# Fitting a minibinder to a Prevotella lipocalin-like protein

How can a small helical protein cover a surface where aromatic rings lie among polar and charged groups? Burying the rings is favorable, but polar groups taken out of water need new partners. That is the problem posed by the strands and loops of this site on a lipocalin-like domain-containing protein from Prevotella.

Target sequence: MKHTKLLFLLIAALAFASCGSDEPRYADPEAHEKTVKLNEQYGPLMVGTWHYENISDTQRYFECLTFQADGTLTGMCKWQTRKPVTIDGEQRYTDWEDVELSGTFTGTWQLRYWSPEGNSGEKRNCLQLTATYDDADRDYMAYSCALTFAYADATTLRIQGYYVKDPDGWINYQRGEVEPSF

Starting binder, 70 residues: SLEEQKKEFKEKLDKLEEFIKKVPEKHRKKMMRRLNVLYKYGAIVDQVFYLSILYRYYEGLKEDVEEELQ

In silico complex, binder last:
């Protein structure tokens, strides 16, 4: 992931390093133009704080993301799980415990029209997120992916989770900063 | 169905485990810890949403494994 994502970033940087003309040359001029339009339309609407919560009997998840105009991302997720158990013939639950993936993180965000899968995938509007946990003992990233982006408006940010094309994979974040209900 | 997707995810983890065994020994323990987190939570998720979060981490681990095998 890291080297593949870095390679895509290097390709984009090379496209911006054109020479010998008044205008930059891009490896994919149409995708560049769509990226510009995407950011004109949605960039300002992305700015701010967004939250999402999902709760079931054995799982509960809260995520809060803050996008700044300079491309900075800060956020946190709280993900807890518990197991059903039978004690003396009664169904009960273990205590809630944190999933090891919970934590606060810092990074960058970008709206981009491209194919994260490269030539084998379809180009589409994506929210690209890159973030590391604030806890230095975590040796993997909280985000290193491009998620299909539908829209952002005054109330809602709609993106598809990593598992593309599953209707249940869409996430509607709500604008505003709130505390998790758990 | 969710159960079919969980089975598919476990099969991907089983396959990735075989590649981790070929990774240089200095990385193997940490990669197995990351893989075991995915086994643990993949078995108990109750929605496709949670499985999609685990896939995010699976892809990161897979790329790190592939990098070490080059």
């Amino acid at each position: 992931m890291k080297h593949t994502k870095l390679l895509f970033l290097l390709i984009a940087a090379l496209a911006f390093a054109s020479c010998g003309s008044d205008e930059p040359r891009y490896a994919d001029p149409e995708a560049h133009e769509k990226t510009v339009k995407l950011n004109e339309q949605y960039g300002p609407l992305m700015v701010g704080t967004w939250h999402y919560e999902n709760i079931s009997d054995t799982q509960r998840y809260f995520e809060c993301l803050t996008f700044q105009a300079d491309g900075t991302l800060t956020g946190m997720c709280k993900w807890q799980t518990r197991k059903p158990v039978t004690i003396d013939g009664e169904q009960r639950y273990t205590d809630w415990e944190d999933v090891e993936l919970s934590g606060t993180f810092t990074g960058t965000w970008q709206l981009r029209y491209w194919s994260p899968e490269g030539n084998s995938g379809e180009k589409r509007n994506c929210l690209q997120l890159t973030a590391t946990y604030d806890d230095a003992d975590r040796d993997y990233m909280a985000y290193s992916c491009a998620l299909t982006f539908a829209y952002a408006d005054a109330t809602t940010l709609r993106i598809q989770g990593y598992y593309v094309k599953d209707p249940d994979g869409w996430i509607n974040y709500q604008r505003g900063e709130v505390e998790p209900s758990f | 169905s969710l159960e079919e997707q969980k089975k598919e995810f476990k099969e991907k983890l089983d396959k990735l485990e075989e590649f981790i065994k070929k990774v240089p020994e200095k990385h193997r323990k940490k990669m197995m810890r990351r893989l075991n987190v995915l086994y643990k939570y993949g078995a108990i998720v109750d929605q496709v949403f949670y499985l999609s979060i685990l896939y995010r981490y699976y892809e990161g681990l897979k790329e790190d494994v592939e990098e070490e095998l080059q």

Each round mutates the template, the best design so far, and a variant replaces it only if predicted to bind better. All structures and binding effects here are a prediction model's presumably sensible guesses, and none has been measured.

## 1. What does R56L do in the third helix?

R56L is predicted to weaken binding greatly. In the template, binder Arg56 hydrogen bonds to target Tyr143 and the Ala142 backbone while resting against Tyr143 and Cys145. Leucine is shorter and its side chain cannot hydrogen bond, which may explain why the variant has no reliable placement on the target.

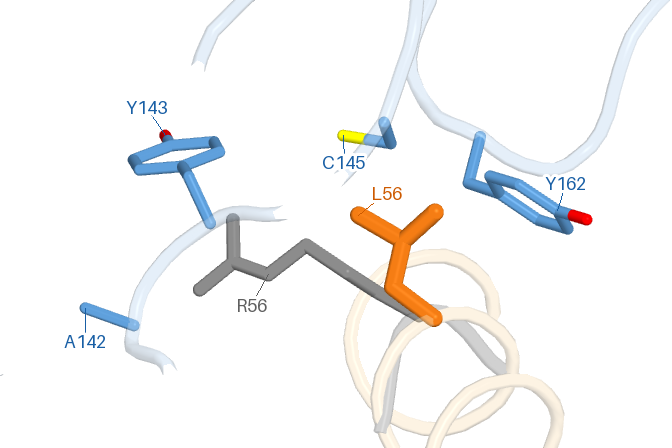
R56L laid onto the template's pose, with the old side chain gray, the new one orange, and target Ala142, Tyr143 and Cys145 blue. Only one of the repeated predictions is pictured each time, with dashes for its possible hydrogen bonds; the description keeps to bonds found in a majority of the models.

## 2. How does Y41R fare in the second helix?

Predicted binding is far weaker with Y41R. Binder Tyr41 lies against target loop residues Val99 and Glu100 and hydrogen bonds to the latter. Arginine might seem a natural partner for glutamate, but no convincing complex emerges, suggesting that the ring's fit matters more than an opposite charge.

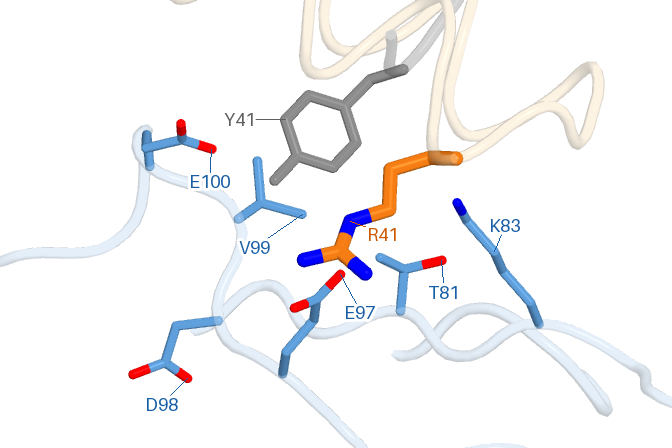
Y41R overlaid on the template's pose near target Asp98, Val99 and Glu100.

## 3. What follows from the charge reversal K30D?

K30D is predicted to weaken binding sharply. Binder Lys30, in the second helix, only grazes target Asp139, so lost contact hardly explains why the variant cannot be placed with confidence. Repulsion between the two aspartates is a plausible cause.

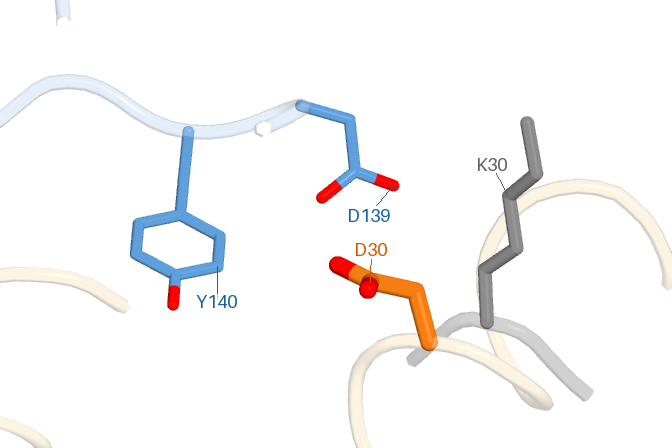
K30D set on the template's pose beside target Asp139 and Tyr140.

## 4. What happens when S52Y adds a ring?

S52Y is predicted to strengthen binding, and this variant becomes the template. Binder Ser52, in the third helix, just brushes target Tyr162, whereas tyrosine reaches target Leu147, Gly161, Val164 and Ile171. The ring probably covers a nonpolar patch that serine leaves open.

Elsewhere, binder Phe49 gains contact with target Asn54, and binder Tyr50 and Arg56 add hydrogen bonds to the target's Gln59 backbone and Tyr61, respectively. Binder Tyr41 and Tyr57 give up some packing.

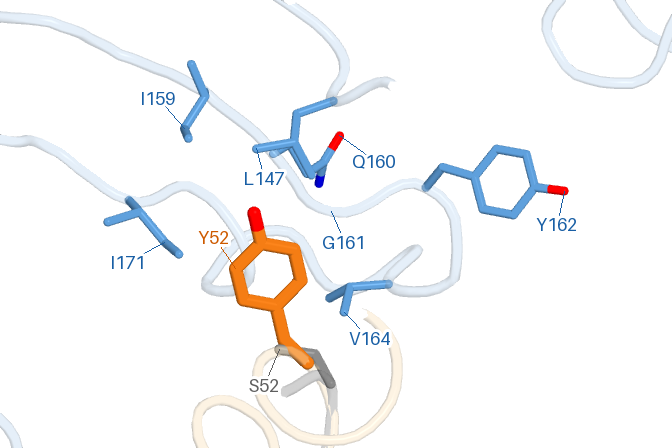
S52Y with target Leu147, Gly161, Tyr162, Val164 and Ile171.

## 5. How does R56I compare with the template?

A large loss of binding is predicted for R56I. Binder Arg56 now forms a salt bridge with target Glu63 and hydrogen bonds to Tyr61, Tyr143 and the Ala142 backbone. Isoleucine keeps only the packing against Tyr143, and binder Lys12 and Tyr58 also lose touch with target Tyr163. Nonpolar contact apparently cannot replace this polar network.

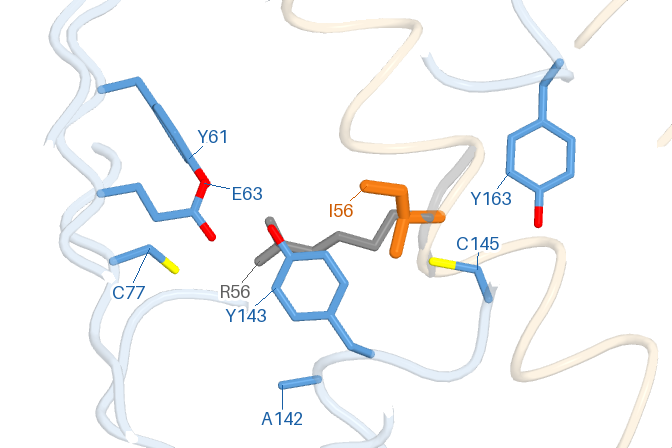
R56I among target Tyr61, Glu63, Ala142 and Tyr143.

## 6. What is the effect of R34Y?

R34Y is predicted to weaken binding severely. Binder Arg34, in the second helix, leans on target loop residue Tyr140, and the variant has no dependable bound arrangement. A flexible, positively charged side chain may suit that ring, and the neighboring target Asp139, better than a second rigid ring does.

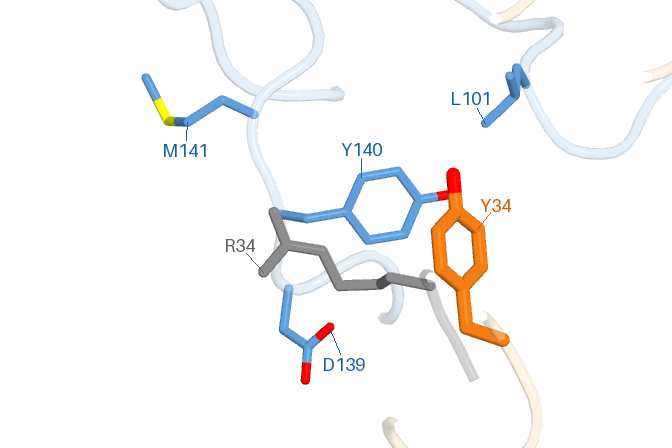
R34Y superimposed on the template's pose near target Asp139, Tyr140 and Met141.

## 7. What do R56N and Y58I do together?

Together, R56N and Y58I are predicted to weaken binding greatly. Asparagine lacks the reach and charge that link binder Arg56 to target Glu63, while isoleucine removes the binder ring resting on target Tyr163. The resulting complex is too uncertain to interpret, and neither mutation is tested alone.

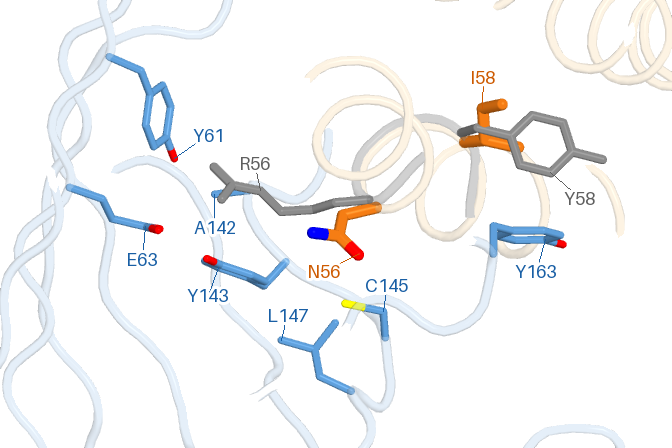
R56N and Y58I on the template's pose, with target Glu63, Tyr143 and Tyr163.

## 8. What about two tyrosines, R56Y and E59Y?

Modelled binding falls steeply with R56Y and E59Y. The pair replaces both binder Arg56, with its polar network, and binder Glu59, which touches target Tyr162 and hydrogen bonds to Tyr163. No trustworthy placement results. Aromatic neighbors do not seem to guarantee a fit for more rings, though each mutation's share is unknown.

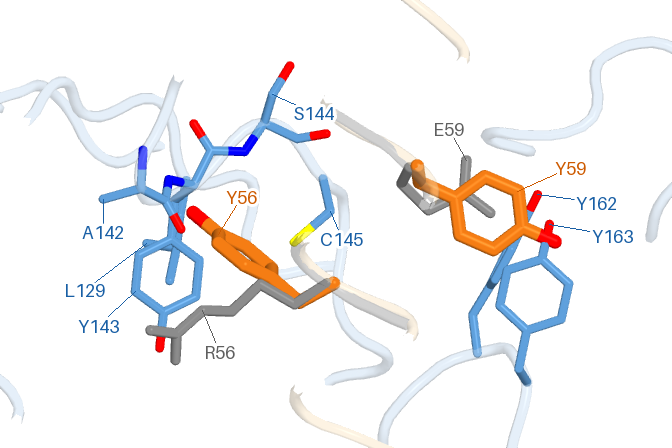
R56Y and E59Y laid onto the template's pose near target Tyr143, Tyr162 and Tyr163.

## 9. How does F49Q affect binding?

F49Q is predicted to weaken binding by a wide margin. Binder Phe49, in the third helix, sits against target strand residues Tyr52, Asn54, Tyr61 and Ile171. The variant's position is unresolved, but a flexible polar amide is probably a poor cover for this largely hydrophobic patch.

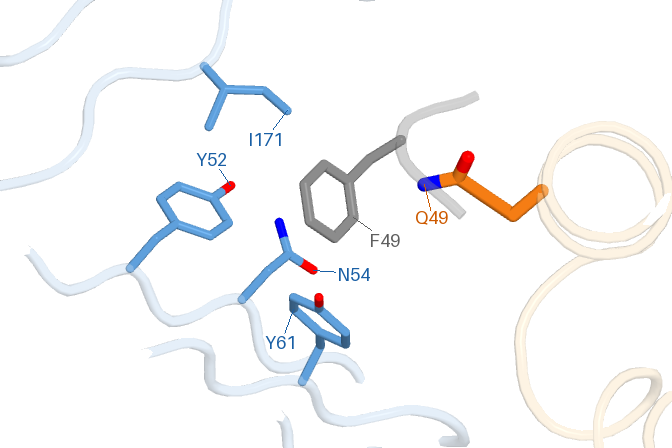
F49Q overlaid on the template's pose among target Tyr52, Asn54, Tyr61 and Ile171.

## 10. What comes of pairing V37I with G60K?

V37I and G60K are predicted to strengthen binding, and both join S52Y in the template. In the second helix, binder Ile37 keeps valine's contact with target Leu101. In the third, binder Gly60 scarcely reaches target Ser144, whereas Lys60 lies along Ala142, Tyr143 and Ser144.

Binder Tyr41 and Arg56 also gain packing against target Glu100 and Cys145, respectively, although Arg56 loses its hydrogen bond to target Tyr61. The larger side chains plausibly bury more surface, but this round cannot divide the credit between them.

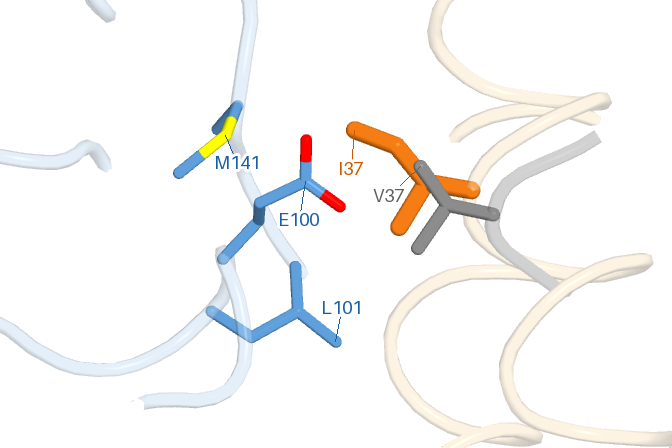
V37I beside target Glu100, Leu101 and Met141.

## 11. Where does swapping in amides, R34Q and R56N, lead?

R34Q with R56N is predicted to weaken binding drastically. In this template, binder Arg34 contacts target Tyr140 and hydrogen bonds to its backbone, while binder Arg56 pairs with target Glu63 and hydrogen bonds to Tyr173. Shorter, neutral amides may be unable to keep those links. The variant settles into no credible complex, and the two effects cannot be separated.

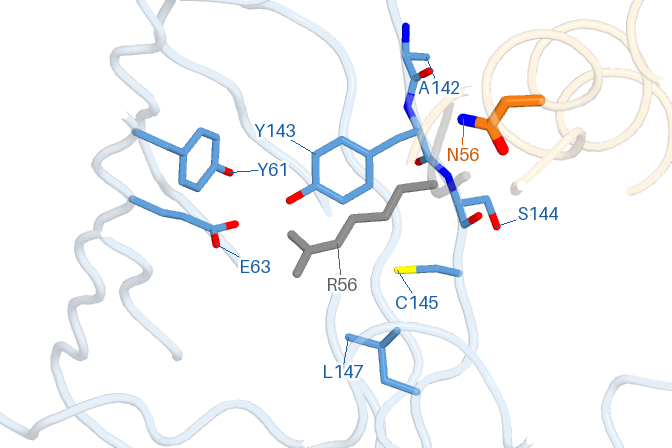
R56N set on the template's pose near target Glu63, Tyr143 and Cys145.

## 12. What changes with the smaller side chains of K30S and I53V?

Predicted binding is essentially unchanged by K30S and I53V, so the template stays. Binder Lys30, now resting against target Tyr140, gives way to a serine that hydrogen bonds to target Asp139. Binder Val53 touches target Tyr61 and Trp79 just as isoleucine does. Set beside round 3, this suggests that position 30 can do without lysine but tolerates a negative charge poorly, although the two mutations here could offset each other.

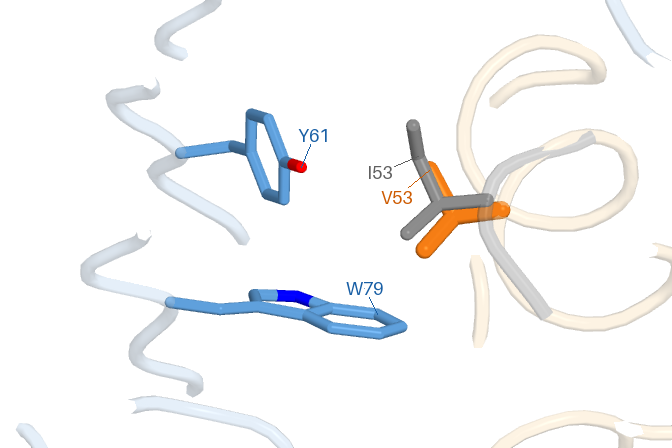
I53V next to target Tyr61 and Trp79.

## 13. How does the design respond to R56Y and Y57V?

Binding is expected to be far weaker with R56Y and Y57V. Along with the arginine's salt bridge, the binder gives up Tyr57, which nestles among target Leu101, Tyr133, Ala142 and Tyr143 and hydrogen bonds to Tyr133. Valine has neither its reach nor its hydroxyl. Either mutation could account for the lack of a reliable binding geometry.

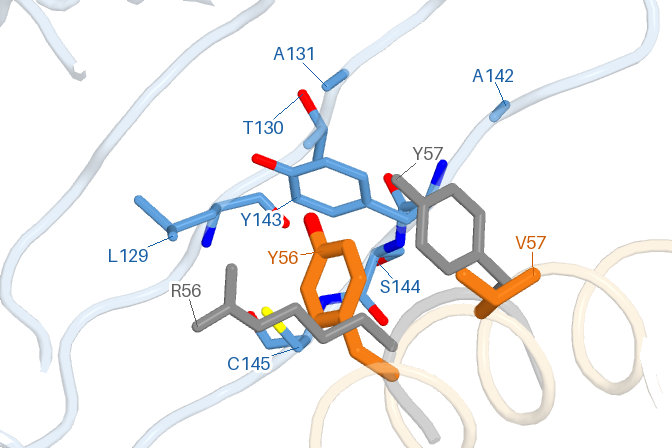
R56Y and Y57V on the template's pose, with target Ala142, Tyr143, Ser144 and Cys145.

## 14. What is the combined effect of E8D and Q47M?

E8D and Q47M are predicted to weaken binding. Binder Glu8, in the first helix, forms a salt bridge with target Lys165, but the shorter aspartate holds no lasting contact. In the binder's loop, Gln47 hydrogen bonds to target Asn54, whereas methionine instead touches target Ser56. Either lost polar link could contribute, as could reduced packing by binder Asp46 and Tyr57.

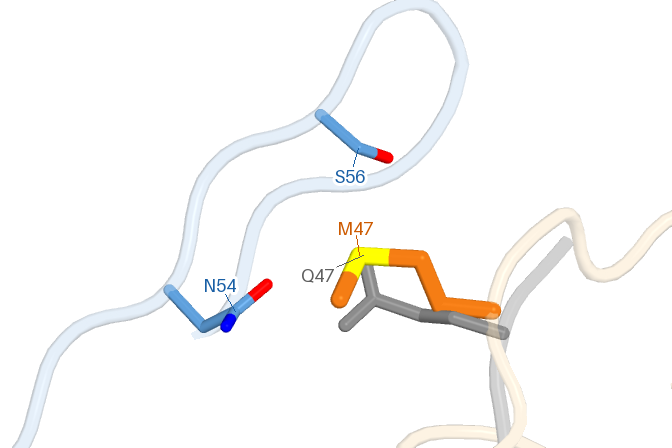
Q47M with target Asn54 and Ser56.

## 15. What does V45S do in the binder's loop?

V45S is predicted to weaken binding greatly. Binder Val45 makes only glancing contact with target Gln59, so its contacts do not explain why the variant lacks a clear placement. Valine might help shape the loop, where binder Ile44 and Asp46 both hydrogen bond to the target.

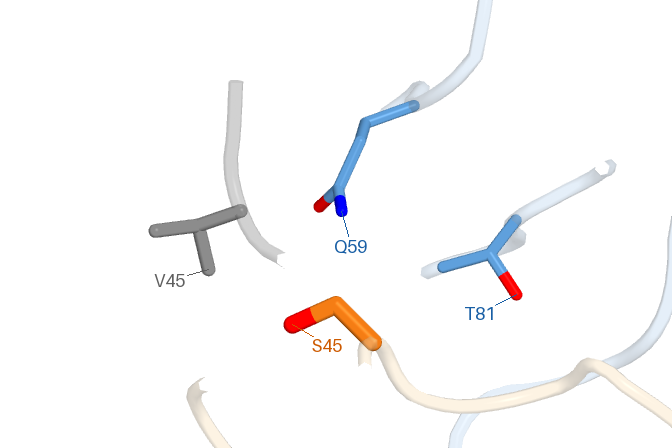
V45S superimposed on the template's pose near target Gln59 and Thr81.

## 16. What happens when F49Y adds a hydroxyl?

Weaker binding is predicted for F49Y, and the template stays. Binder Tyr49 still meets target Tyr52, Tyr61 and Ile171 but loses phenylalanine's contact with Asn54, and binder Tyr57 loses packing against target Tyr133. Taken with the larger loss for F49Q, this suggests that the patch prefers a wholly nonpolar ring.

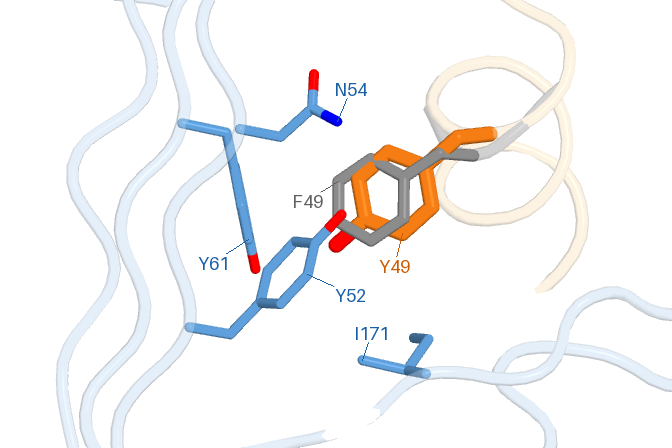
F49Y among target Tyr52, Asn54, Tyr61 and Ile171.

## Which design ranks highest?

The template from round 10, carrying V37I, S52Y and G60K, is predicted to bind far better than the start, and its interface is modelled with confidence.

Final sequence: SLEEQKKEFKEKLDKLEEFIKKVPEKHRKKMMRRLNILYKYGAIVDQVFYLYILYRYYEKLKEDVEEELQ

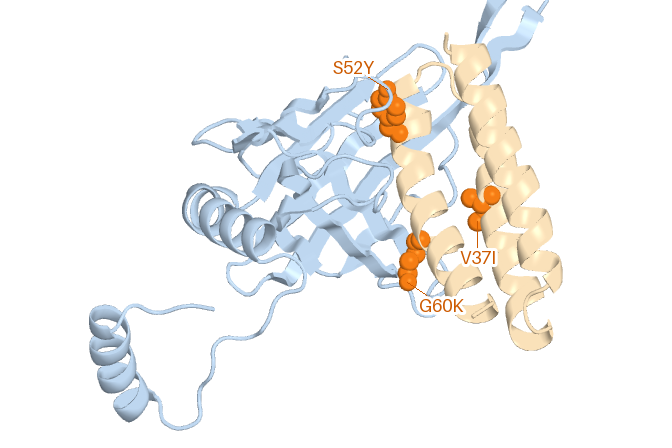
The whole final complex, with the target pale blue, the binder pale orange and the side chains that differ from the start as orange spheres.

## What does this target want from a binder?

The predictions favor a third helix that lays hydrophobic side chains across the target's strands. Binder Phe49 covers the patch around target Tyr61 and Ile171, binder Tyr50, Ile53 and Leu54 meet target Trp79, and binder Tyr57 hydrogen bonds to target Tyr133. Valine appears acceptable at binder position 53. Tyrosine is favored over serine at 52, although its partner shifts to target Gly169 in the final model. Binder position 56 calls for arginine, which reaches target Glu63, and every variant replacing it is predicted to bind far more weakly.

Around this core, the predictions favor binder Arg34 and Tyr41 against the target's loops, Ile37 and Lys60 as a pair, Val45 in the loop, and keeping Glu8 and Gln47 together. They argue against an aspartate at binder position 30, polar groups at 49, and choosing a ring or a charge only because the nearest target residue looks like a match.